# Mutations in a minibinder against a dienelactone hydrolase family protein

The target was a dienelactone hydrolase family protein from Sphingomonadales.

Target sequence: MGVEPVAFDHDGIAYGAALVRPVGTPRGAVLILPTIANRNEAMDRRARMLADAGFVAVIGDFYGARAPADFDAVMQAGRAMMADTPRFREVLNANLMAARQTVPDMPFATIGFCMGGKAVLELARGGADMRAAISFHGLLATDCPASGAIDPVILVCHGDADPMVPRSDVAAFEAEMDAADAAWQLMVFGGAKHGFTDPASDLRDNPAVAYDARADRQSWSAAMLLLDEIFPR

Starting binder sequence: MPKVKVVLYRDGSLDVEAEGENAEQAANFAKAMVYLAFVNLGKDIDPNDPRHKEKAANLEEFAKKHGIDLVIELEDVKQ

Backbone model:
């Protein structure tokens, strides 16, 4: 499967999302919001898995042409973006709109990992037009809770041992979803840490981050079941 | 057990000091964890808010379980 660039401009910054097409007629489209590292091999793998399942897969771009050159600068850029919720949502919506314009008349779901897991929830909170938002080990808290109804179906795949997301944040998220009249699902893996879907997590030498093969397989299976329910084969 | 001190300011910026065995690695771990855990507060970190203190205490406890003596201080402004 080839990779097609999805170029767009937002606020004077050039962005480059990446699109992978399935063989045959697409079932629908999925925007993948990546980790803080932006597009990488792990995100490419997920895009191919979605394409193999019959979806157009689009990997979003958080940083565009201003993407930092080194890891420490990327971490700072990602944190600064997440800390400015209105601007974060603007960039996320620009990615979603560009993806929609590339594959018109196609319904969309969103999935996201880590920072991308927070991103899909911020899109939902902001009223983005999508069928589902699926978060893998994302931050659940926000300084801009949903002010109206949340229309997409929500699936959160959460590691109970993730120190950045205490159980009080989970409880607050559940209360927010109820207040927003959302159709929401929460799958919690005891012992799983941040980054549990990525085998490379074990190489980062960071006790807050670890791969969990069972949580990875079962969370992905739950996401695919939800997509099968929403998008006919 | 390496010792790490993080001072986290209202605007979300931080200073970190570390000493002991593997101090640089411990500092990088603590910095990353504090950045992400507090990102949801934007520029509204409040040293007197019990919820912010609880979030800091949770991270300190987690670090201790993993062999790092972490202290997080919340402050209004740098200096």
């Amino acid at each position: 499967m080839g990779v097609e660039p999805v170029a767009f401009d937002h606020d004077g910054i050039a962005y480059g999302a990446a699109l992978v097409r399935p063989v045959g007629t697409p079932r629908g489209a999925v925007l993948i919001l990546p980790t803080i590292a932006n597009r990488n091999e792990a995100m490419d793998r997920r895009a191919r898995m979605l394409a193999d399942a019959g979806f157009v897969a689009v990997i979003g771009d958080f940083y565009g042409a201003r993407a930092p050159a080194d890891f420490d600068a990327v971490m700072q850029a990602g944190r600064a973006m997440m800390a400015d919720t209105p601007r974060f949502r603007e960039v996320l919506n620009a990615n979603l709109m560009a993806a929609r314009q590339t594959v018109p008349d196609m319904p969309f779901a969103t999935i996201g990992f880590c920072m991308g897991g927070k991103a899909v929830l911020e899109l939902a909170r902001g009223g983005a037009d999508m069928r589902a938002a699926i978060s893998f080990h994302g931050l659940l808290a926000t300084d801009c809770p949903a002010s109206g109804a949340i229309d997409p179906v929500i699936l959160v795949c959460h590691g109970d041992a993730d120190p950045m997301v205490p159980r009080s944040d989970v409880a607050a998220f559940e209360a927010e979803m109820d207040a927003a009249d959302a159709a929401w699902q929460l799958m919690v893996f005891g012992g799983a840490k941040h980054g549990f879907t990525d085998p490379a997590s074990d190489l980062r030498d960071n006790p807050a981050v670890a791969y969990d093969a069972r949580a990875d397989r079962q969370s992905w299976s739950a996401a695919m079941l939800l997509l099968d329910e929403i998008f006919p084969r | 057990m390496p010792k790490v001190k993080v001072v986290l300011y209202r605007d979300g910026s931080l200073d970190v000091e570390a000493e002991g065995e593997n101090a640089e690695q411990a500092a990088n771990f603590a910095k990353a964890m504090v950045y992400l855990a507090f990102v949801n507060l934007g520029k509204d970190i409040d040293p007197n808010d019990p919820r912010h203190k609880e979030k800091a205490a949770n991270l300190e406890e987690f670090a201790k379980k993993h062999g790092i003596d972490l202290v997080i201080e919340l402050e209004d402004v740098k200096q």

All structures and binding effects described here were computed, and none was measured.

## Y35S/N58M

The predicted effect of Y35S/N58M on binding was unfavorable, so the starting sequence remained the working design. In the binder's first helix, Tyr35 had rested against target Arg79, whereas Ser35 hydrogen-bonded to it. In the second helix, Asn58 had hydrogen-bonded to the backbone of target Pro163, whereas Met58 lay against target Pro166. Losing either the aromatic surface or the backbone bond could explain the decline.

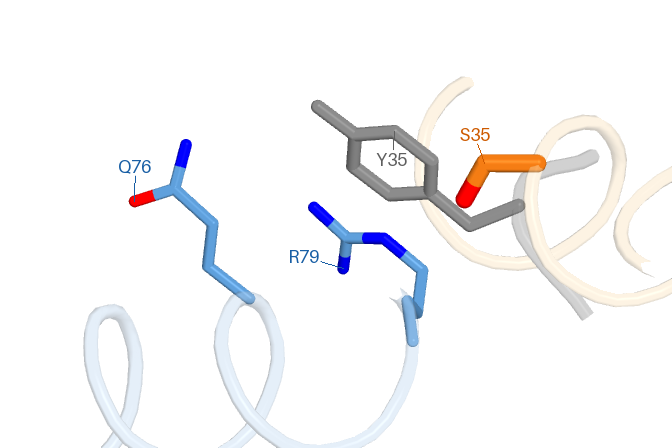
Y35S is shown beside target Gln76 and Arg79, with the old side chain gray, the new one orange and target residues blue. Each close-up shows one of several predicted models, with close polar atoms joined by dashes; the text follows the consensus of the predictions, so the two can differ.

## Q25H/L59I

According to the prediction, Q25H/L59I made the binder worse at holding the target. Binder His25 touched target Asp205 without the hydrogen bond Gln25 had made, and Ile59 only grazed target Pro163, against which Leu59 had packed. Isoleucine branches closer to the backbone than leucine and may have fitted less well, although neither mutation was tested alone.

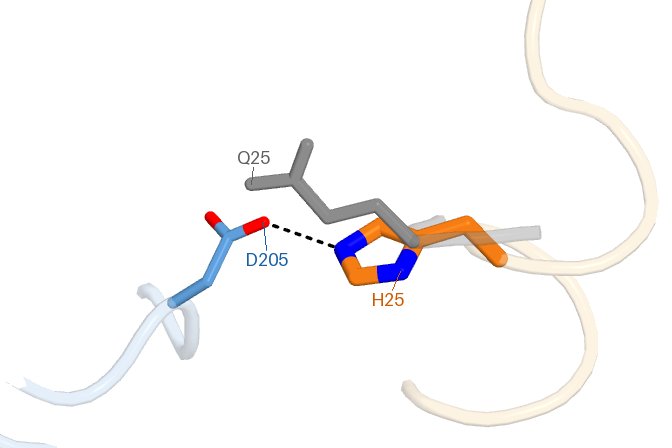
Q25H is shown beside target Asp205.

## Y35R/F62Y

Here Y35R/F62Y sharply lowered predicted binding. Binder Tyr35 had contacted target Arg79, and Phe62 had covered target Pro163, Pro207 and Ala208. The candidate could not be placed reliably on the target, so repulsion between arginines and an awkwardly buried hydroxyl remained only possible explanations.

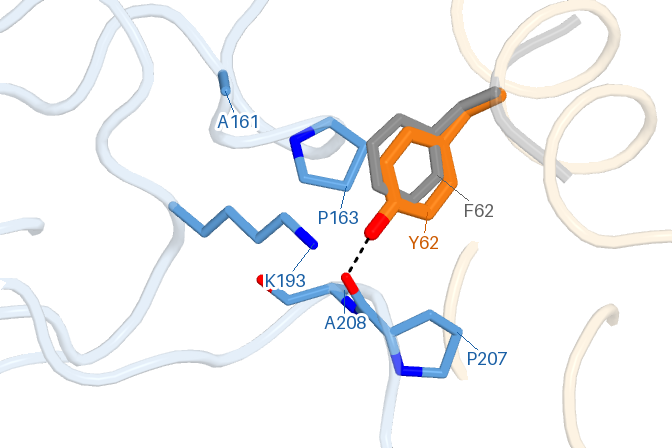
F62Y is shown among target Pro163, Lys193, Pro207 and Ala208.

## A37Q/N40R

Introducing A37Q/N40R greatly weakened modelled binding. Binder Ala37 had sat against target Met164, and Asn40, in the following loop, against target Ala141. No dependable bound arrangement emerged, perhaps because the longer polar side chains lacked room.

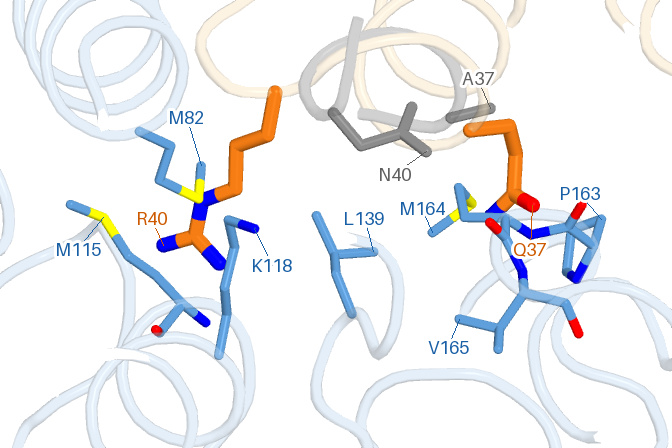
A37Q/N40R is laid onto the working design's pose near target Met82, Lys118, Leu139 and Met164.

## V39L/F62S

The computed effect of V39L/F62S was strongly unfavorable, and the binder's position became uncertain. Its loop residue Val39 had touched target Met82 and Ala83. Leucine may have crowded that site, while serine removed the ring that had spanned target Pro163 and Pro207.

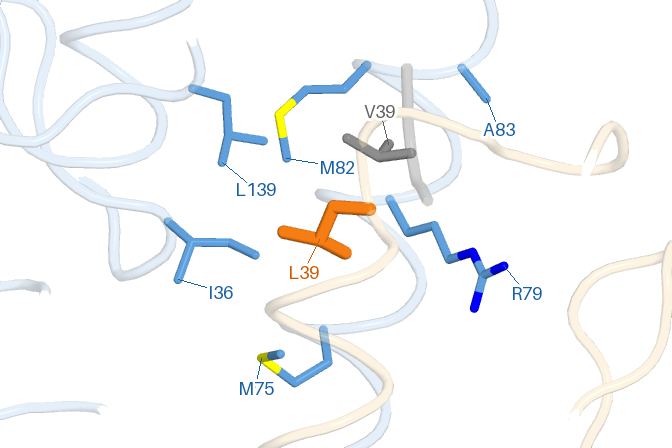
V39L is shown near target Arg79, Met82 and Ala83.

## A37F/N40R

A37F/N40R was predicted to leave the binder far less able to hold the target. Large side chains again replaced those facing target Met164 and Ala141, and no trustworthy complex resulted. Neither polar nor aromatic bulk at binder position 37 had fared well, but both candidates shared N40R, which might alone account for the losses.

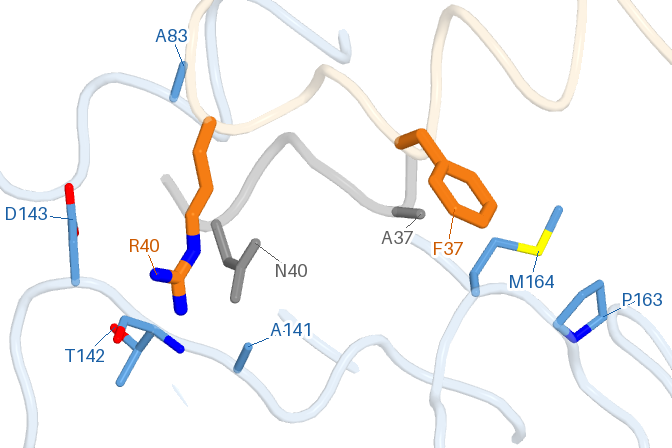
A37F/N40R is shown near target Ala141, Asp143 and Met164.

## Q25D/L36E

With Q25D/L36E, expected binding fell steeply. Binder Gln25 had hydrogen-bonded to target Asp205, and Leu36 had leaned on target Met164. The new contacts could not be established, but Asp25 risked meeting a like charge, and Glu36 risked burying a carboxylate against a nonpolar surface.

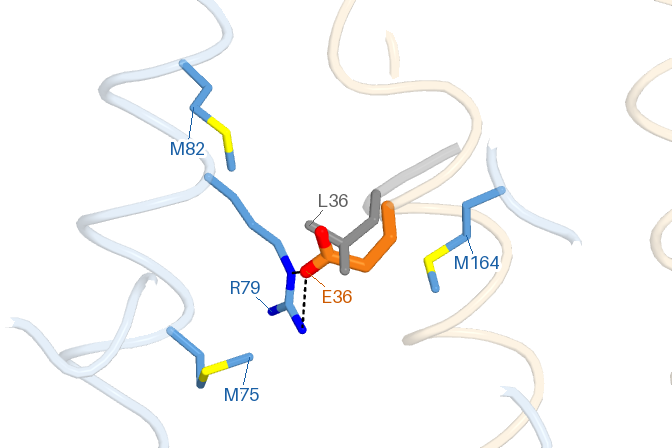
L36E is shown among target Met75, Arg79, Met82 and Met164.

## N40Y/F62Q

N40Y/F62Q severely weakened computed binding and left the bound orientation unresolved. Tyrosine may have been too large for the binder site facing target Ala141. Glutamine was also probably a poor substitute for binder Phe62, since aromatic faces pack well against proline rings such as target Pro163 and Pro207.

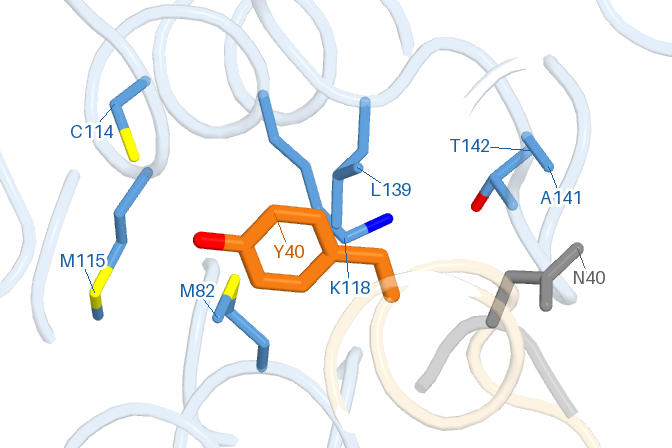
N40Y is superimposed on the working design's pose near target Lys118, Leu139 and Ala141.

## A37R/L59M

The modelled effect of A37R/L59M was highly unfavorable. Binder Ala37 and Leu59 had met target Met164 and Pro163, respectively. A long, charged arginine plausibly suited this nonpolar patch badly, but there was no reliable structure to confirm it.

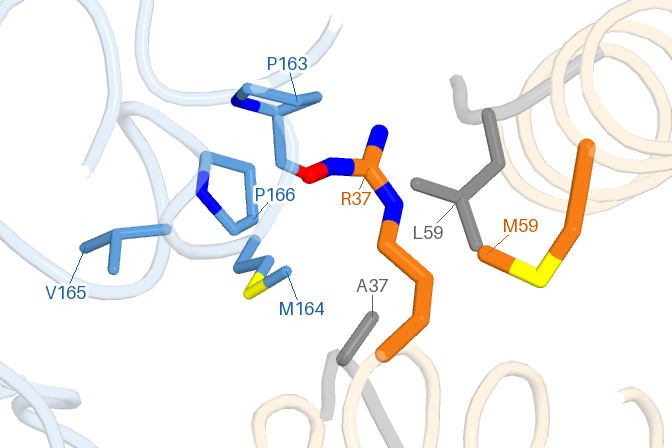
A37R/L59M is shown beside target Pro163, Met164, Val165 and Pro166.

## F29I/F62Q

In the prediction, F29I/F62Q made the binder much worse at holding the target. Binder Phe29 had contacted target Asn206 and shared target Pro207 with Phe62. Removing both rings may have left that loop poorly covered, though the candidate's placement was too uncertain to tell.

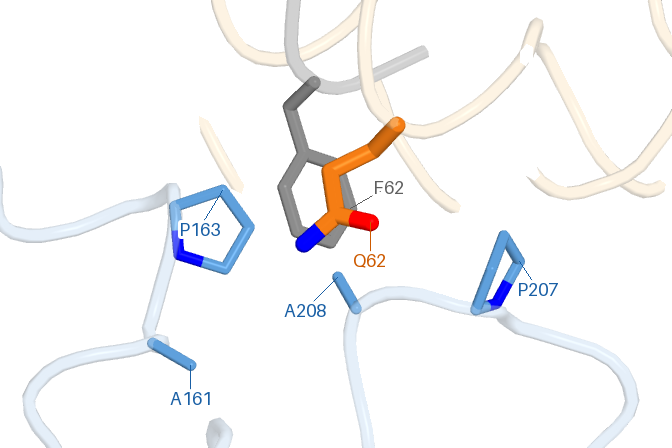
F62Q is shown near target Pro163, Pro207 and Ala208.

## M33L/V39K

Here M33L/V39K greatly reduced predicted binding, and no credible docking arrangement remained. Binder Met33 had reached target Pro163 and Met164, which the shorter leucine might have missed. Lysine also brought length and charge to the site where binder Val39 had touched nonpolar target Met82 and Ala83.

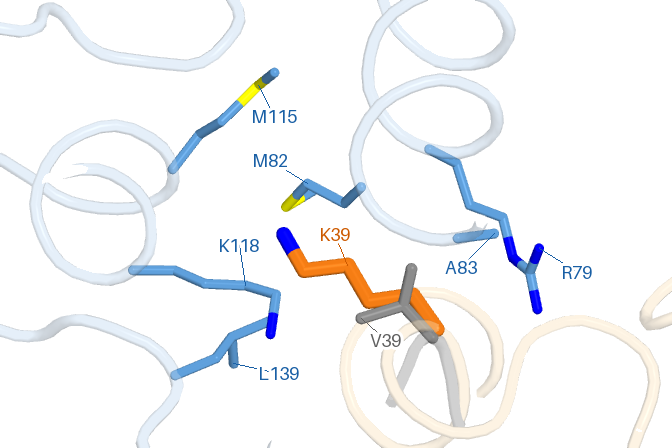
V39K is laid onto the working design's pose near target Met82, Ala83 and Lys118.

## F29I/F62L

F29I/F62L weakened modelled binding by a wide margin and shifted the binder. Its Ile29 contacted target Asp205 and Pro207 instead of Asn206 and Pro207, while Leu62 kept target Pro207 and Ala208 but lost Pro163. Binder Met33 left target Pro163 and Met164, and binder Asp44 approached the like charge of target Asp143. Hydrophobic character alone apparently could not preserve the fit. The starting sequence was still the working design.

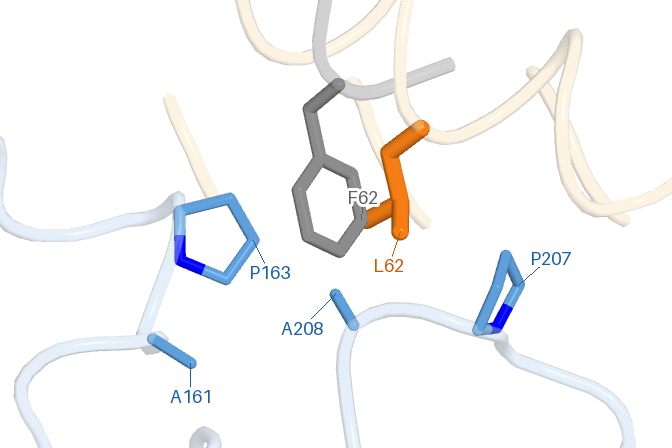
F62L is shown near target Pro163, Pro207 and Ala208.

## V39A/N40G

The predicted effect of V39A/N40G was strongly favorable, and this candidate became the working design. Binder Ala39 still packed against target Met82, though no longer against Ala83. Where Asn40 had touched target Ala141, Gly40 formed backbone-to-backbone hydrogen bonds with target Thr142 and Asp143.

Elsewhere, binder Lys31 gained a salt bridge to target Asp72, and binder Met33 and Tyr35 reached target Ala208 and Met75, respectively. Binder His66 lost its hydrogen bond to target Lys193. Smaller side chains, together with glycine's wider range of backbone angles, probably let the loop settle closer, although the two mutations' contributions could not be separated.

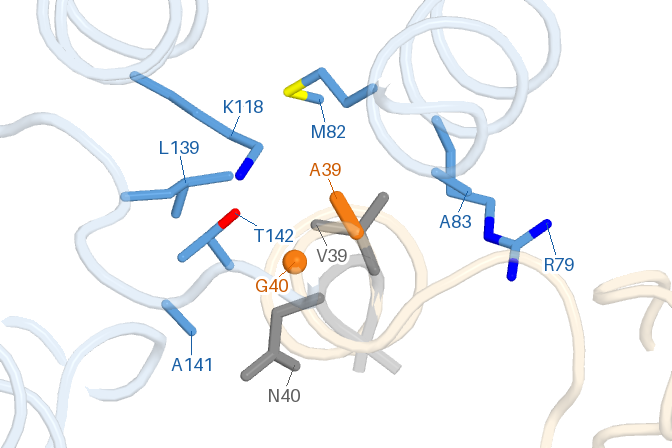
V39A/N40G is shown near target Met82, Ala83, Ala141 and Thr142.

## G12D/L36I

According to the calculation, G12D/L36I loosened the binder's hold on the target. Gly12, in the binder's second strand, had scarcely reached target Arg79, whereas Asp12 formed a salt bridge with it. Binder Ile36 kept leucine's contacts with target Met75 and Met164 and added Leu139, but binder Met33 lost target Met164. These contacts, mostly gains, did not readily explain the decline.

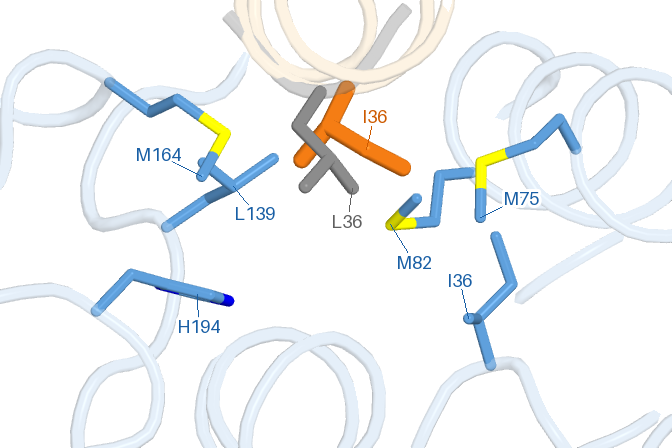
L36I is shown among target Met75, Leu139 and Met164.

## F29Y/K43G

Here F29Y/K43G kept predicted binding about steady, and the working design was unchanged. Binder Tyr29 retained the contacts with target Asn206 and Pro207 and added hydrogen bonds to Asp205. Binder Gly43 lost lysine's salt bridge to target Asp84, but its backbone still bonded to target Ala83 and now also to Asp143.

Binder Gly40 exchanged its bonds to target Thr142 and Asp143 for one to Lys118, while binder Leu41 took up a backbone bond to target Asp143. Gains and losses may have cancelled.

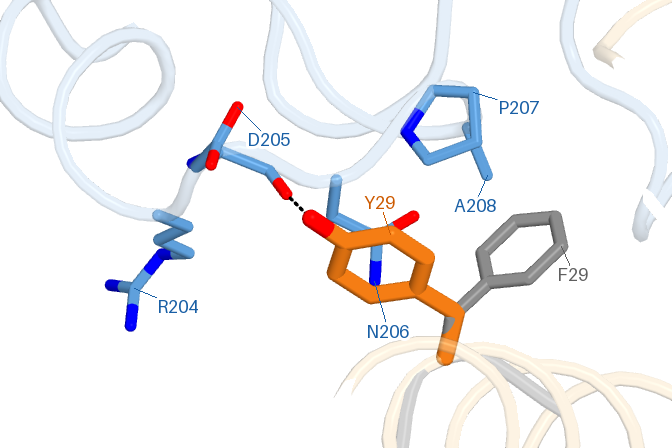
F29Y is shown beside target Asp205, Asn206 and Pro207.

## L36M/G42Y

Introducing L36M/G42Y greatly weakened computed binding. Binder Met36 touched target Met75 and Met164, as leucine had. Binder Gly42 had only skimmed target Arg79, Ala83 and Asp143, and Tyr42 added a backbone hydrogen bond to that arginine. However, binder Gly40 lost both backbone bonds to target Thr142 and Asp143, suggesting that a side chain at position 42 disturbed the loop.

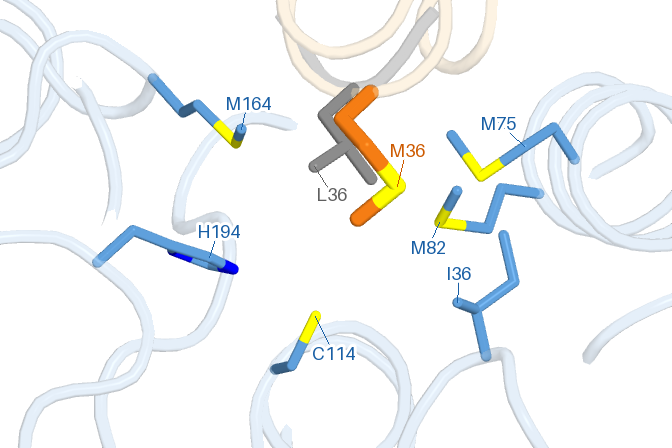
L36M is shown among target Met75, Met82 and Met164.

## G42M/K43Y

The expected effect of G42M/K43Y on binding was very unfavorable. Binder Met42 gained packing against target Arg79 and Ala83. Binder Tyr43 touched target Ala83 but lacked lysine's backbone bond to it and salt bridge to Asp84. Binder Gly40 also lost its bond to target Thr142. Again, replacing Gly42 accompanied a loss of backbone bonds, for which extra packing seemed not to compensate.

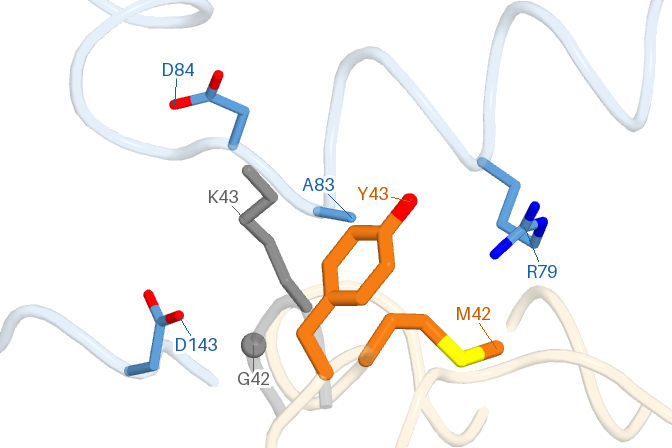
G42M/K43Y is shown near target Arg79, Ala83, Asp84 and Asp143.

## F29I/K55H

F29I/K55H was predicted to improve the binder's hold on the target, and both mutations joined the working design. Binder Ile29 preserved phenylalanine's contacts with target Asn206 and Pro207. In the binder's second helix, Lys55 had bonded to the backbone of target Met164 and formed a salt bridge with Asp169. His55 instead lay against target Pro166 and hydrogen-bonded to Asp169.

Binder Arg51 took over the salt bridge and binder Asn58 gained contact with target Pro166, although binder Met33 lost target Pro163. Better coverage of Pro166 may explain the gain. The result also suggested that the earlier F29I candidates had suffered from losing Phe62, or both rings together.

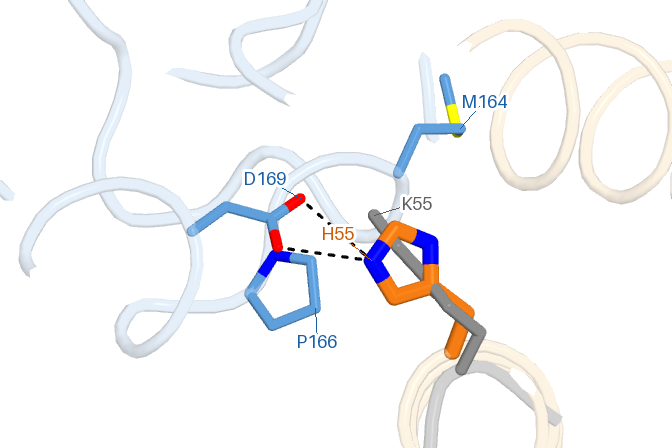
K55H is shown beside target Met164, Pro166 and Asp169.

## F29I/V39A/N40G/K55H

The best design overall combined these four mutations and was predicted to bind far better than the start.

Final binder sequence: MPKVKVVLYRDGSLDVEAEGENAEQAANIAKAMVYLAFAGLGKDIDPNDPRHKEHAANLEEFAKKHGIDLVIELEDVKQ

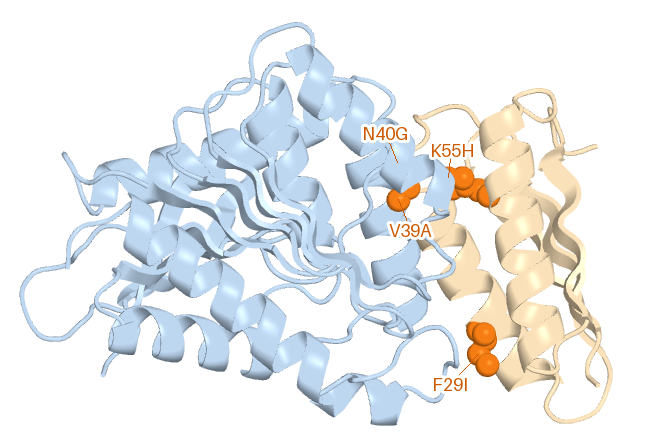
The whole complex is shown with the target pale blue, the binder pale orange and the side chains changed by F29I/V39A/N40G/K55H as orange spheres.

## What the target wants from a binder

The predictions favored a compact binder loop, with Ala39, Gly40 and Gly42 allowing backbone hydrogen bonds to target Arg79, Ala83, Thr142 and Asp143. In the binder's first helix, they favored nonpolar Met33, Leu36 and small Ala37 around target Met164, aromatic Tyr35 against target Arg79, and Gln25 as a hydrogen-bond donor to target Asp205. Position 29 accepted phenylalanine, tyrosine or isoleucine in suitable combinations.

In the binder's second helix, they favored Leu59 on target Pro163, Phe62 spanning target Pro163 and Pro207, and His55 beside target Pro166 and Asp169. They argued against replacing Phe62, adding bulk at binder positions 37, 39, 40 or 42, and placing charges against the target's methionines. Because every candidate carried two mutations, these preferences for individual positions remained inferences.